Client: What chemical problem does this site pose for a binder?

Consultant: It mixes greasy and charged surfaces. A helix displays methionine and isoleucine right beside lysine, arginine and glutamate, and a neighbouring loop and strands offer backbone groups flanked by more positive charge. A binder has to cover the nonpolar parts without leaving polar groups stranded.

Client: The target is an ATP-dependent DNA ligase family profile domain-containing protein from Pseudomonadota, possibly just one domain of it: MARKKPPVDNGFILFDILYQDGARTSNRKVPTAEIDSYDSEGSIRAFIEGQDRKIAEMSGNPRGPIKSITRSDV

The starting binder is a nanobody: QVQLVESGGGSVQAGGSLRLSCAASGVTFSLDAMGWFRQAPGKQREFVAAIDVDLDETYYADSVKGRFTITRDNAKNTMYLQMDSLKPEDTAVYYCNAIREDDEGSFEHYWGQGTQVTVSS

Predicted starting complex, target first:
Amino acid sequence: MARKKPPVDNGFILFDILYQDGARTSNRKVPTAEIDSYDSEGSIRAFIEGQDRKIAEMSGNPRGPIKSITRSDV
Amino acid sequence: QVQLVESGGGSVQAGGSLRLSCAASGVTFSLDAMGWFRQAPGKQREFVAAIDVDLDETYYADSVKGRFTITRDNAKNTMYLQMDSLKPEDTAVYYCNAIREDDEGSFEHYWGQGTQVTVSS
Repeated sequence: MARKKPPVDNGFILFDILYQDGARTSNRKVPTAEIDSYDSEGSIRAFIEGQDRKIAEMSGNPRGPIKSITRSDV
Repeated sequence: QVQLVESGGGSVQAGGSLRLSCAASGVTFSLDAMGWFRQAPGKQREFVAAIDVDLDETYYADSVKGRFTITRDNAKNTMYLQMDSLKPEDTAVYYCNAIREDDEGSFEHYWGQGTQVTVSS
């Protein structure tokens, strides 16, 4: 599969994350291919948690549990 | 075998800029993230910045936010650290780091040899 490079079709949806400890992150990209239409919230959460694990591994600063996930863009 | 080679270090006056590069070679698989760490004499190594390889999302230590910018060249497996408004406390050996998640969910780390950055007042 060729890499996706169209300027207007990036294949991502943006989300804002609120963590149970009150921390927030915004504009988190989730590829649409990673979103399961039968369990969209669960699949989005799993993807974000995977990203968080990668960054925690490098930074030593783990994120806590996610409290809520909301779509960023209009 | 993965090799990371840093370059671009040197000496500058406070307020100056440097751009570090980290080239990855020998990579037969996708890396998951790349980043920069630094270690000043007599101190523990500390995180500076990271970039997610798939999404190019960036993360910074608080001490460098607004002054340092991490980027990646998708075509070359190379990442960069643009360091602006340098301060004497930024003096350190800067190390490139990359990680790969294996099939069991563990991370492999790869490290460069380091490049010296010295900022004089």

Consultant: I number each chain sequentially, without an antibody numbering scheme. All structures here are models, and their effects on binding are computed rather than measured. Each candidate is compared with the baseline, meaning the best design so far.

Client: What about aspartate 52 to asparagine, in the binder's CDR2? The aspartate forms a salt bridge with target Lys54.

Consultant: That is predicted to be neutral, and the baseline stays. Asn52 only grazes target Gln51 and Lys54, but binder Asp32 picks up a salt bridge to that lysine, which probably compensates.

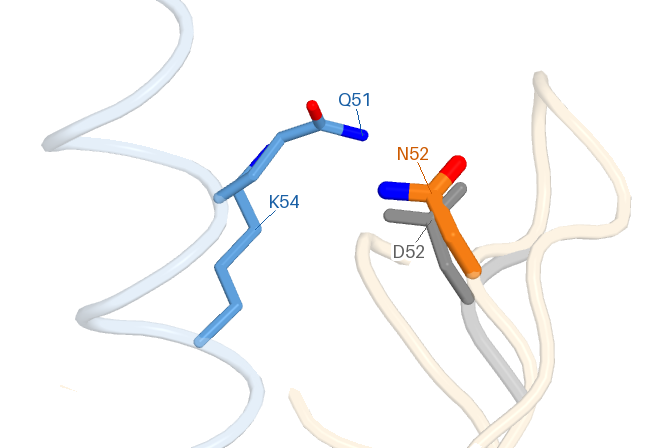
Aspartate 52 to asparagine near target Gln51 and Lys54, with the old side chain gray, the new one orange and target residues blue. Throughout, dashed lines are the polar contacts of just the one model drawn; some don't hold up in repeat predictions, and the text doesn't count them.

Client: And glutamate 57 to arginine, also in CDR2? The glutamate hydrogen-bonds to the backbone of target Lys29.

Consultant: It scores level with the baseline and is not kept. Arg57 bonds instead to the backbone of target Ser26 and Asn27 and lies against Arg28. One backbone attachment replaces another, and the nearby like charge may offset any gain.

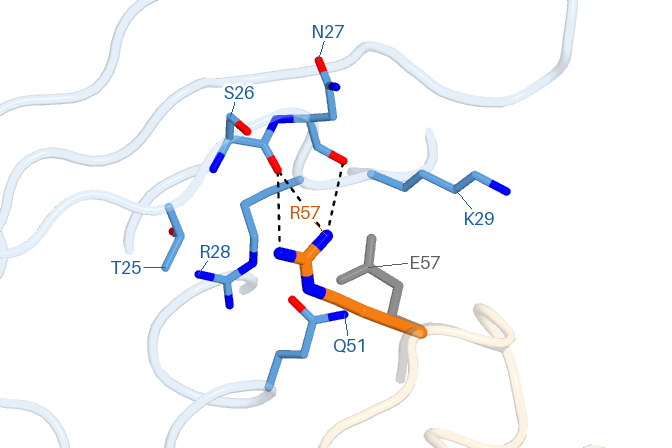
Glutamate 57 to arginine, with target Ser26, Asn27, Arg28 and Lys29.

Client: In CDR3, the binder's Ile99 rests on target Lys54, Glu57 and Met58. What does isoleucine 99 to threonine do?

Consultant: It is expected to reduce affinity, so isoleucine stays. The model gives no reliable placement for this binder, leaving no new contacts to read. A smaller, polar side chain plausibly covers the methionine and the neighbouring carbon chains less well.

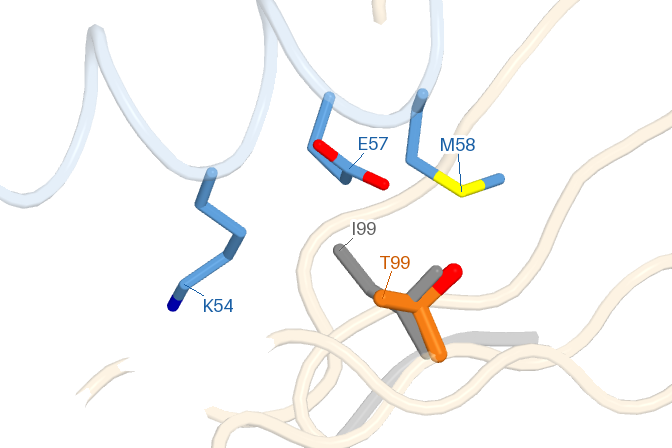
Isoleucine 99 to threonine, with target Lys54, Glu57 and Met58.

Client: Binder Asn97, in the same loop, also meets target Met58. How does asparagine 97 to leucine fare?

Consultant: The prediction is neutral, and it is not adopted. Leu97 still touches Met58, while binder Ile99 loses its contact with target Lys54. Extra hydrophobicity here seems to bring no net gain.

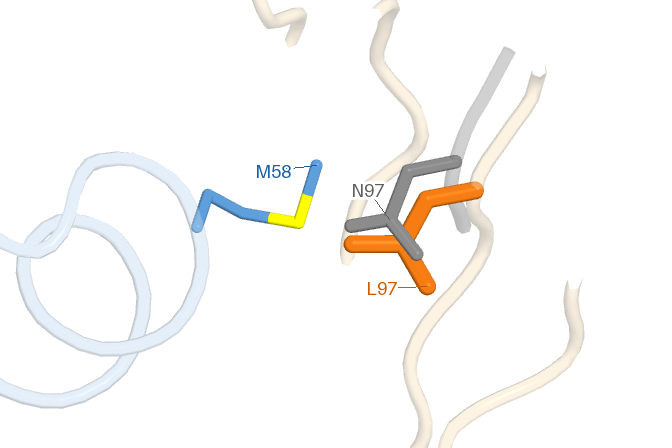
Asparagine 97 to leucine beside target Met58.

Client: Suppose we combine threonine 58 to leucine with isoleucine 99 to leucine. The binder's Thr58, in CDR2, has no consistent target contact, and Ile99 has the three I mentioned.

Consultant: Together they score about the same as the baseline, which stands. Leu58 finds no partner, Leu99 keeps target Glu57 and Met58 but not Lys54, and binder Leu55 gains a backbone hydrogen bond to target Lys29. The two mutations' effects cannot be separated here.

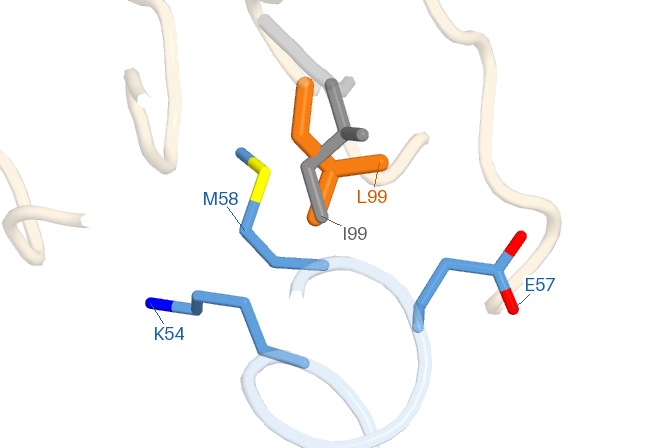
Isoleucine 99 to leucine, with target Lys54, Glu57 and Met58.

Client: What about methionine 34 to tryptophan in CDR1? The binder's methionine just brushes target Met58.

Consultant: It is predicted to be harmless but no help, so we leave it. The tryptophan makes equally little contact, and binder Glu57 loses its bond to the backbone of target Lys29. The added bulk apparently isn't directed at the target.

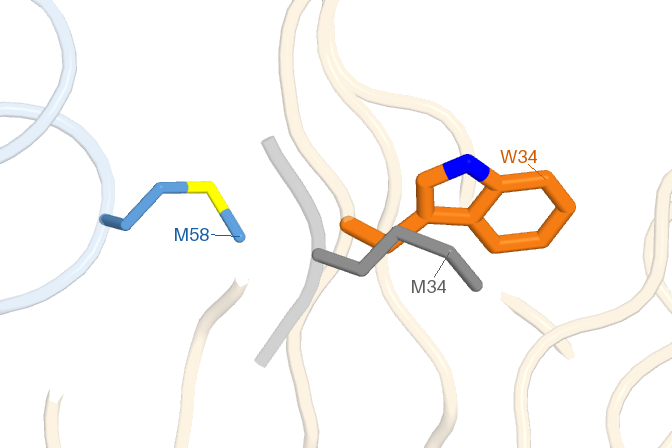
Methionine 34 to tryptophan near target Met58.

Client: Binder Leu55, in CDR2, sits against target Phe12, Lys29 and Phe47. What happens with leucine 55 to arginine?

Consultant: That candidate is predicted to bind worse and is dropped. Its position on the target is uncertain, so I can only infer that a positive charge suits two aromatic rings and a lysine less well than leucine does.

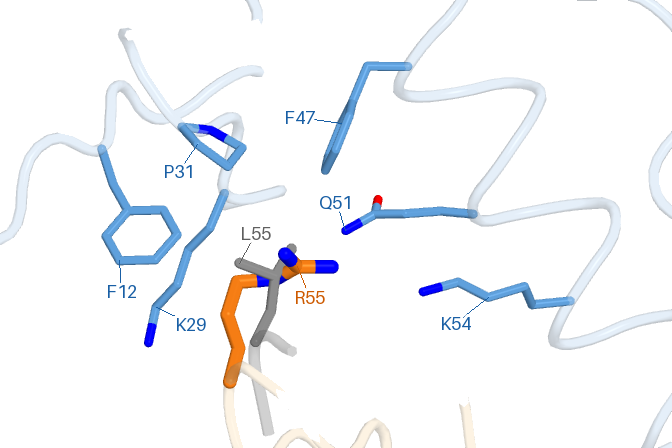
Leucine 55 to arginine, with target residues including Phe12, Lys29, Pro31 and Phe47.

Client: And glycine 35 to phenylalanine in CDR1? The glycine makes marginal contact with target Met58.

Consultant: It is expected to reduce affinity sharply, so glycine stays. No dependable bound arrangement emerges. A large ring may occupy space that Met58 needs, or disturb the nanobody's own packing.

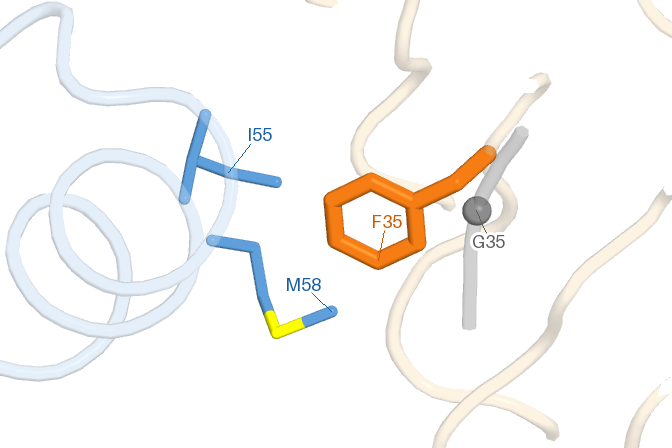
Glycine 35 to phenylalanine near target Ile55 and Met58.

Client: Take alanine 33 to leucine together with glutamate 57 to arginine. The binder's Ala33, in CDR1, hardly reaches target Met58, and its Glu57 holds the backbone of target Lys29.

Consultant: This pair is predicted to bind far better and becomes the baseline. Leu33 spreads across target Lys54, Ile55 and Met58. Arg57 bonds to the backbone of target Ser26 and leans on Arg28, despite their like charges. The salt bridge to Lys54 passes from binder Asp52 to Asp32. Since the arginine alone is neutral, better coverage of the helix by leucine is a likely contributor, though the two mutations may depend on each other.

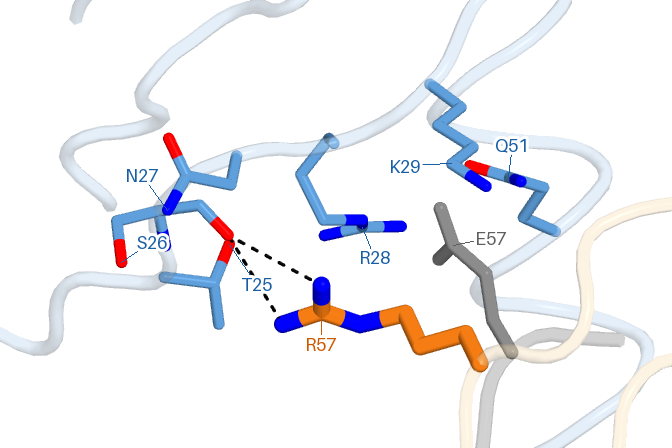
Glutamate 57 to arginine, with target Ser26, Asn27, Arg28 and Lys29.

Client: What does aspartate 102 to asparagine do? That CDR3 residue has no lasting contact with the target.

Consultant: No real change in affinity is expected, and it is not carried forward. Asparagine makes no lasting contact either, so this charge seems to matter little.

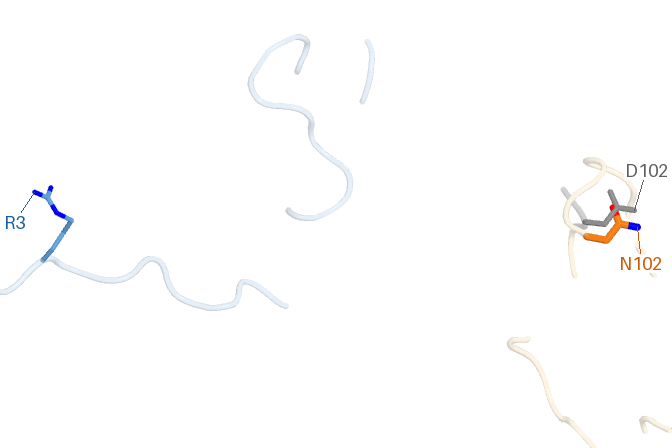
Aspartate 102 to asparagine, with target Arg3.

Client: And glycine 105 to proline, another CDR3 position without a regular partner?

Consultant: It scores below the baseline and is set aside. Proline also finds no partner, so contacts don't explain the result. Its ring may restrict a backbone shape that the loop needs.

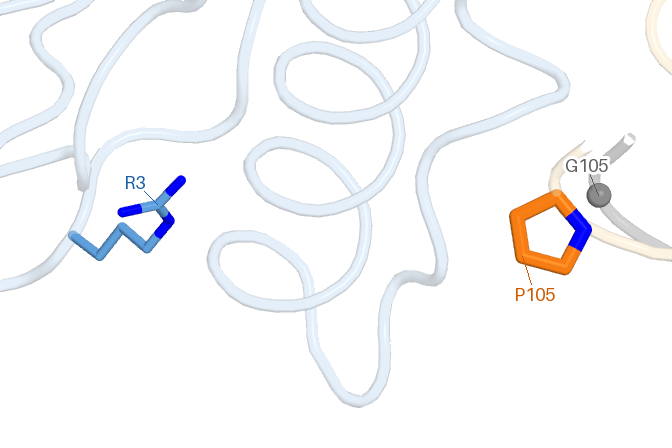
Glycine 105 to proline, with target Arg3.

Client: What about isoleucine 99 to leucine by itself on the current baseline? The isoleucine still touches target Lys54, Glu57 and Met58.

Consultant: Here it is expected to enhance affinity, and we keep it. Leu99 lies on Lys54 and Glu57 while giving up Met58, and binder Glu101 gains contact with Lys54. Leucine keeps the nonpolar bulk that threonine lacks, and its different branching may fit better now that binder Leu33 is present. The earlier neutral candidate lacks Leu33 and Arg57 and also changes position 58, so context probably matters.

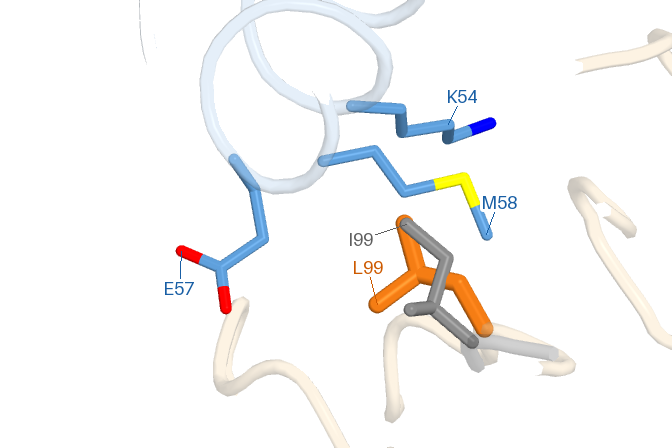
Isoleucine 99 to leucine, with target Lys54, Glu57 and Met58.

Client: Consider aspartate 103 to phenylalanine with histidine 109 to asparagine, both in CDR3. Asp103 has no stable contact, while His109 hydrogen-bonds to target Glu57 and presses against it.

Consultant: The combination is predicted to be strongly deleterious and is discarded. Phe103 finds no partner and Asn109 scarcely reaches Glu57, although binder Leu99 regains target Met58. Losing the histidine's bond and ring contact is a plausible cause, but the phenylalanine could contribute too.

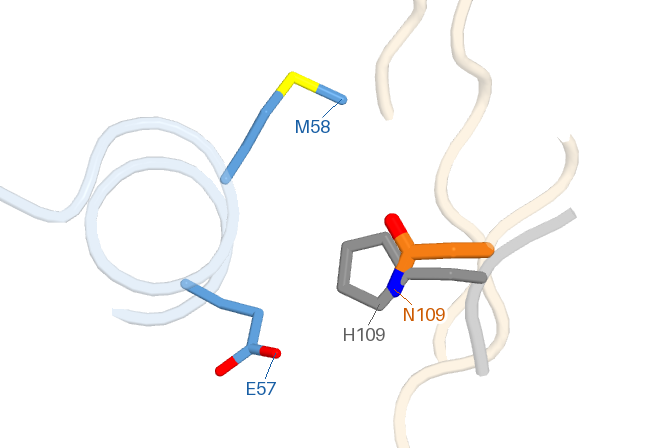
Histidine 109 to asparagine, with target Glu57 and Met58.

Client: The binder's Arg57 bonds to the backbone of target Ser26 and rests on Arg28. How does arginine 57 to lysine compare?

Consultant: It scores far below the baseline, so arginine stays. Lysine makes no sustained contact. Positive charge is evidently not enough: arginine's flat guanidinium can donate several hydrogen bonds and stack on another arginine, which lysine's amine imitates poorly.

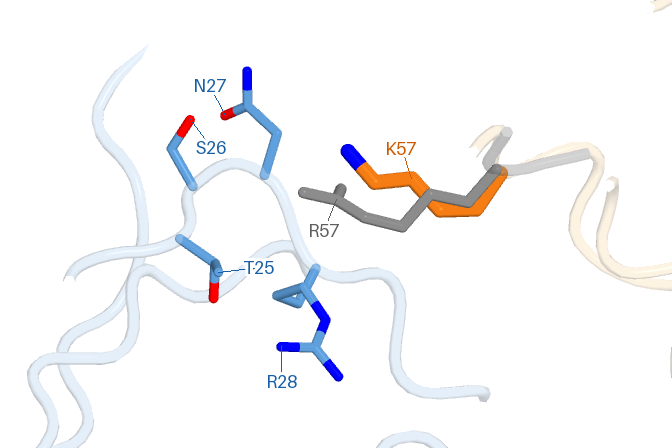
Arginine 57 to lysine, with target Thr25, Ser26, Asn27 and Arg28.

Client: And arginine 57 to alanine, starting from those same contacts?

Consultant: That is predicted to be harmful, though less so than lysine, and is also dropped. Ala57 makes no consistent contact. Binder Leu55 gains a backbone bond to target Lys29, while Glu101 loses target Lys54. Alanine may simply forfeit the attachment, whereas lysine also keeps a positive charge near target Arg28. This would fit the original glutamate matching arginine, since both bond to the target's backbone.

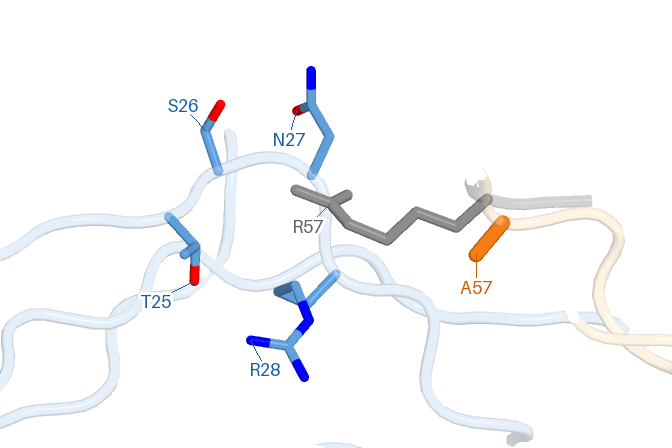
Arginine 57 to alanine, with target Thr25, Ser26, Asn27 and Arg28.

Client: What about alanine 98 to leucine? The alanine is in CDR3 and has no regular contact with the target.

Consultant: A large loss of affinity is predicted, and alanine stays. Leu98 finds no target partner, yet its surroundings shift. Binder Asp32 loses both its salt bridge and its packing with target Lys54, and Glu101 lets go of that lysine too. Binder Leu31 gains a backbone bond to Lys54 and Leu99 touches target Met58, apparently without compensating. The bulk probably displaces the loops from within.

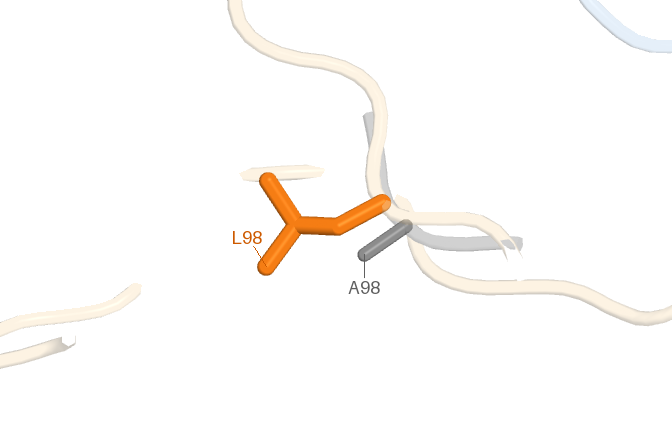
Alanine 98 to leucine, with no target residue close enough to show.

Client: And leucine 31 to isoleucine in CDR1, where the baseline has no persistent contact?

Consultant: It is predicted to be neutral and is not retained. Isoleucine stays clear of the target too, so a swap between similar side chains has little to alter.

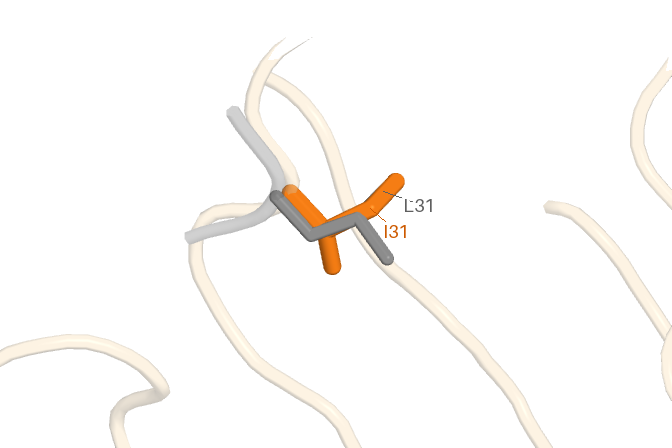
Leucine 31 to isoleucine, with no target residue close enough to show.

Client: What does aspartate 56 to glycine do? This CDR2 aspartate also lacks a consistent target partner.

Consultant: It is predicted to be beneficial and joins the baseline. Glycine makes no consistent contact either, so the interface offers no direct explanation. Its backbone freedom may ease the turn between binder Leu55 and Arg57, or removing the charge may help.

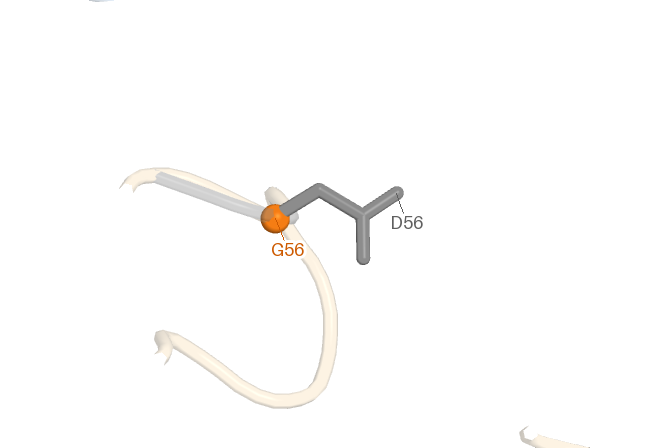
Aspartate 56 to glycine, with no target residue close enough to show.

Client: Which design comes out best overall?

Consultant: The one carrying alanine 33 to leucine, aspartate 56 to glycine, glutamate 57 to arginine and isoleucine 99 to leucine. It is predicted to bind far better than the start, with a confidently modelled interface. Its sequence is: QVQLVESGGGSVQAGGSLRLSCAASGVTFSLDLMGWFRQAPGKQREFVAAIDVDLGRTYYADSVKGRFTITRDNAKNTMYLQMDSLKPEDTAVYYCNALREDDEGSFEHYWGQGTQVTVSS

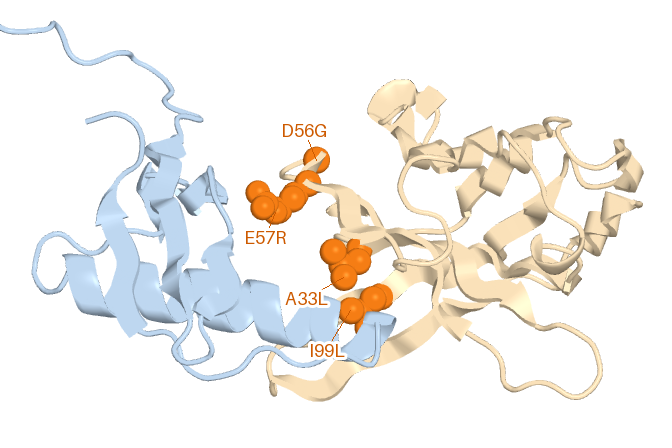
The whole final complex, with the target pale blue, the binder pale orange and the side chains that differ from the start as orange spheres.

Client: So what does this target want from a binder?

Consultant: The predictions favor a largely nonpolar cradle for target Met58. In the final model it comprises binder Leu33 and Leu99, framework Phe37 and Phe47, Ala50 and Asn97. Leu33 and Tyr59 also cover target Ile55, and Phe107 lies across target Arg53, Lys54 and Glu57. Around the rim, the predictions favor an acidic partner for Lys54, here binder Asp32, and a hydrogen bond to target Glu57, here from His109.

In CDR2, they favor leucine at 55 against target Pro31 and Phe47, glycine at 56, and arginine at 57, which reaches the backbone of target Ser26 and Asn27. They disfavor threonine at binder position 99, arginine at 55, and lysine or alanine at 57. They also argue against bulk at 35 or 98 and proline at 105, positions that hardly meet the target but probably shape the surface that does.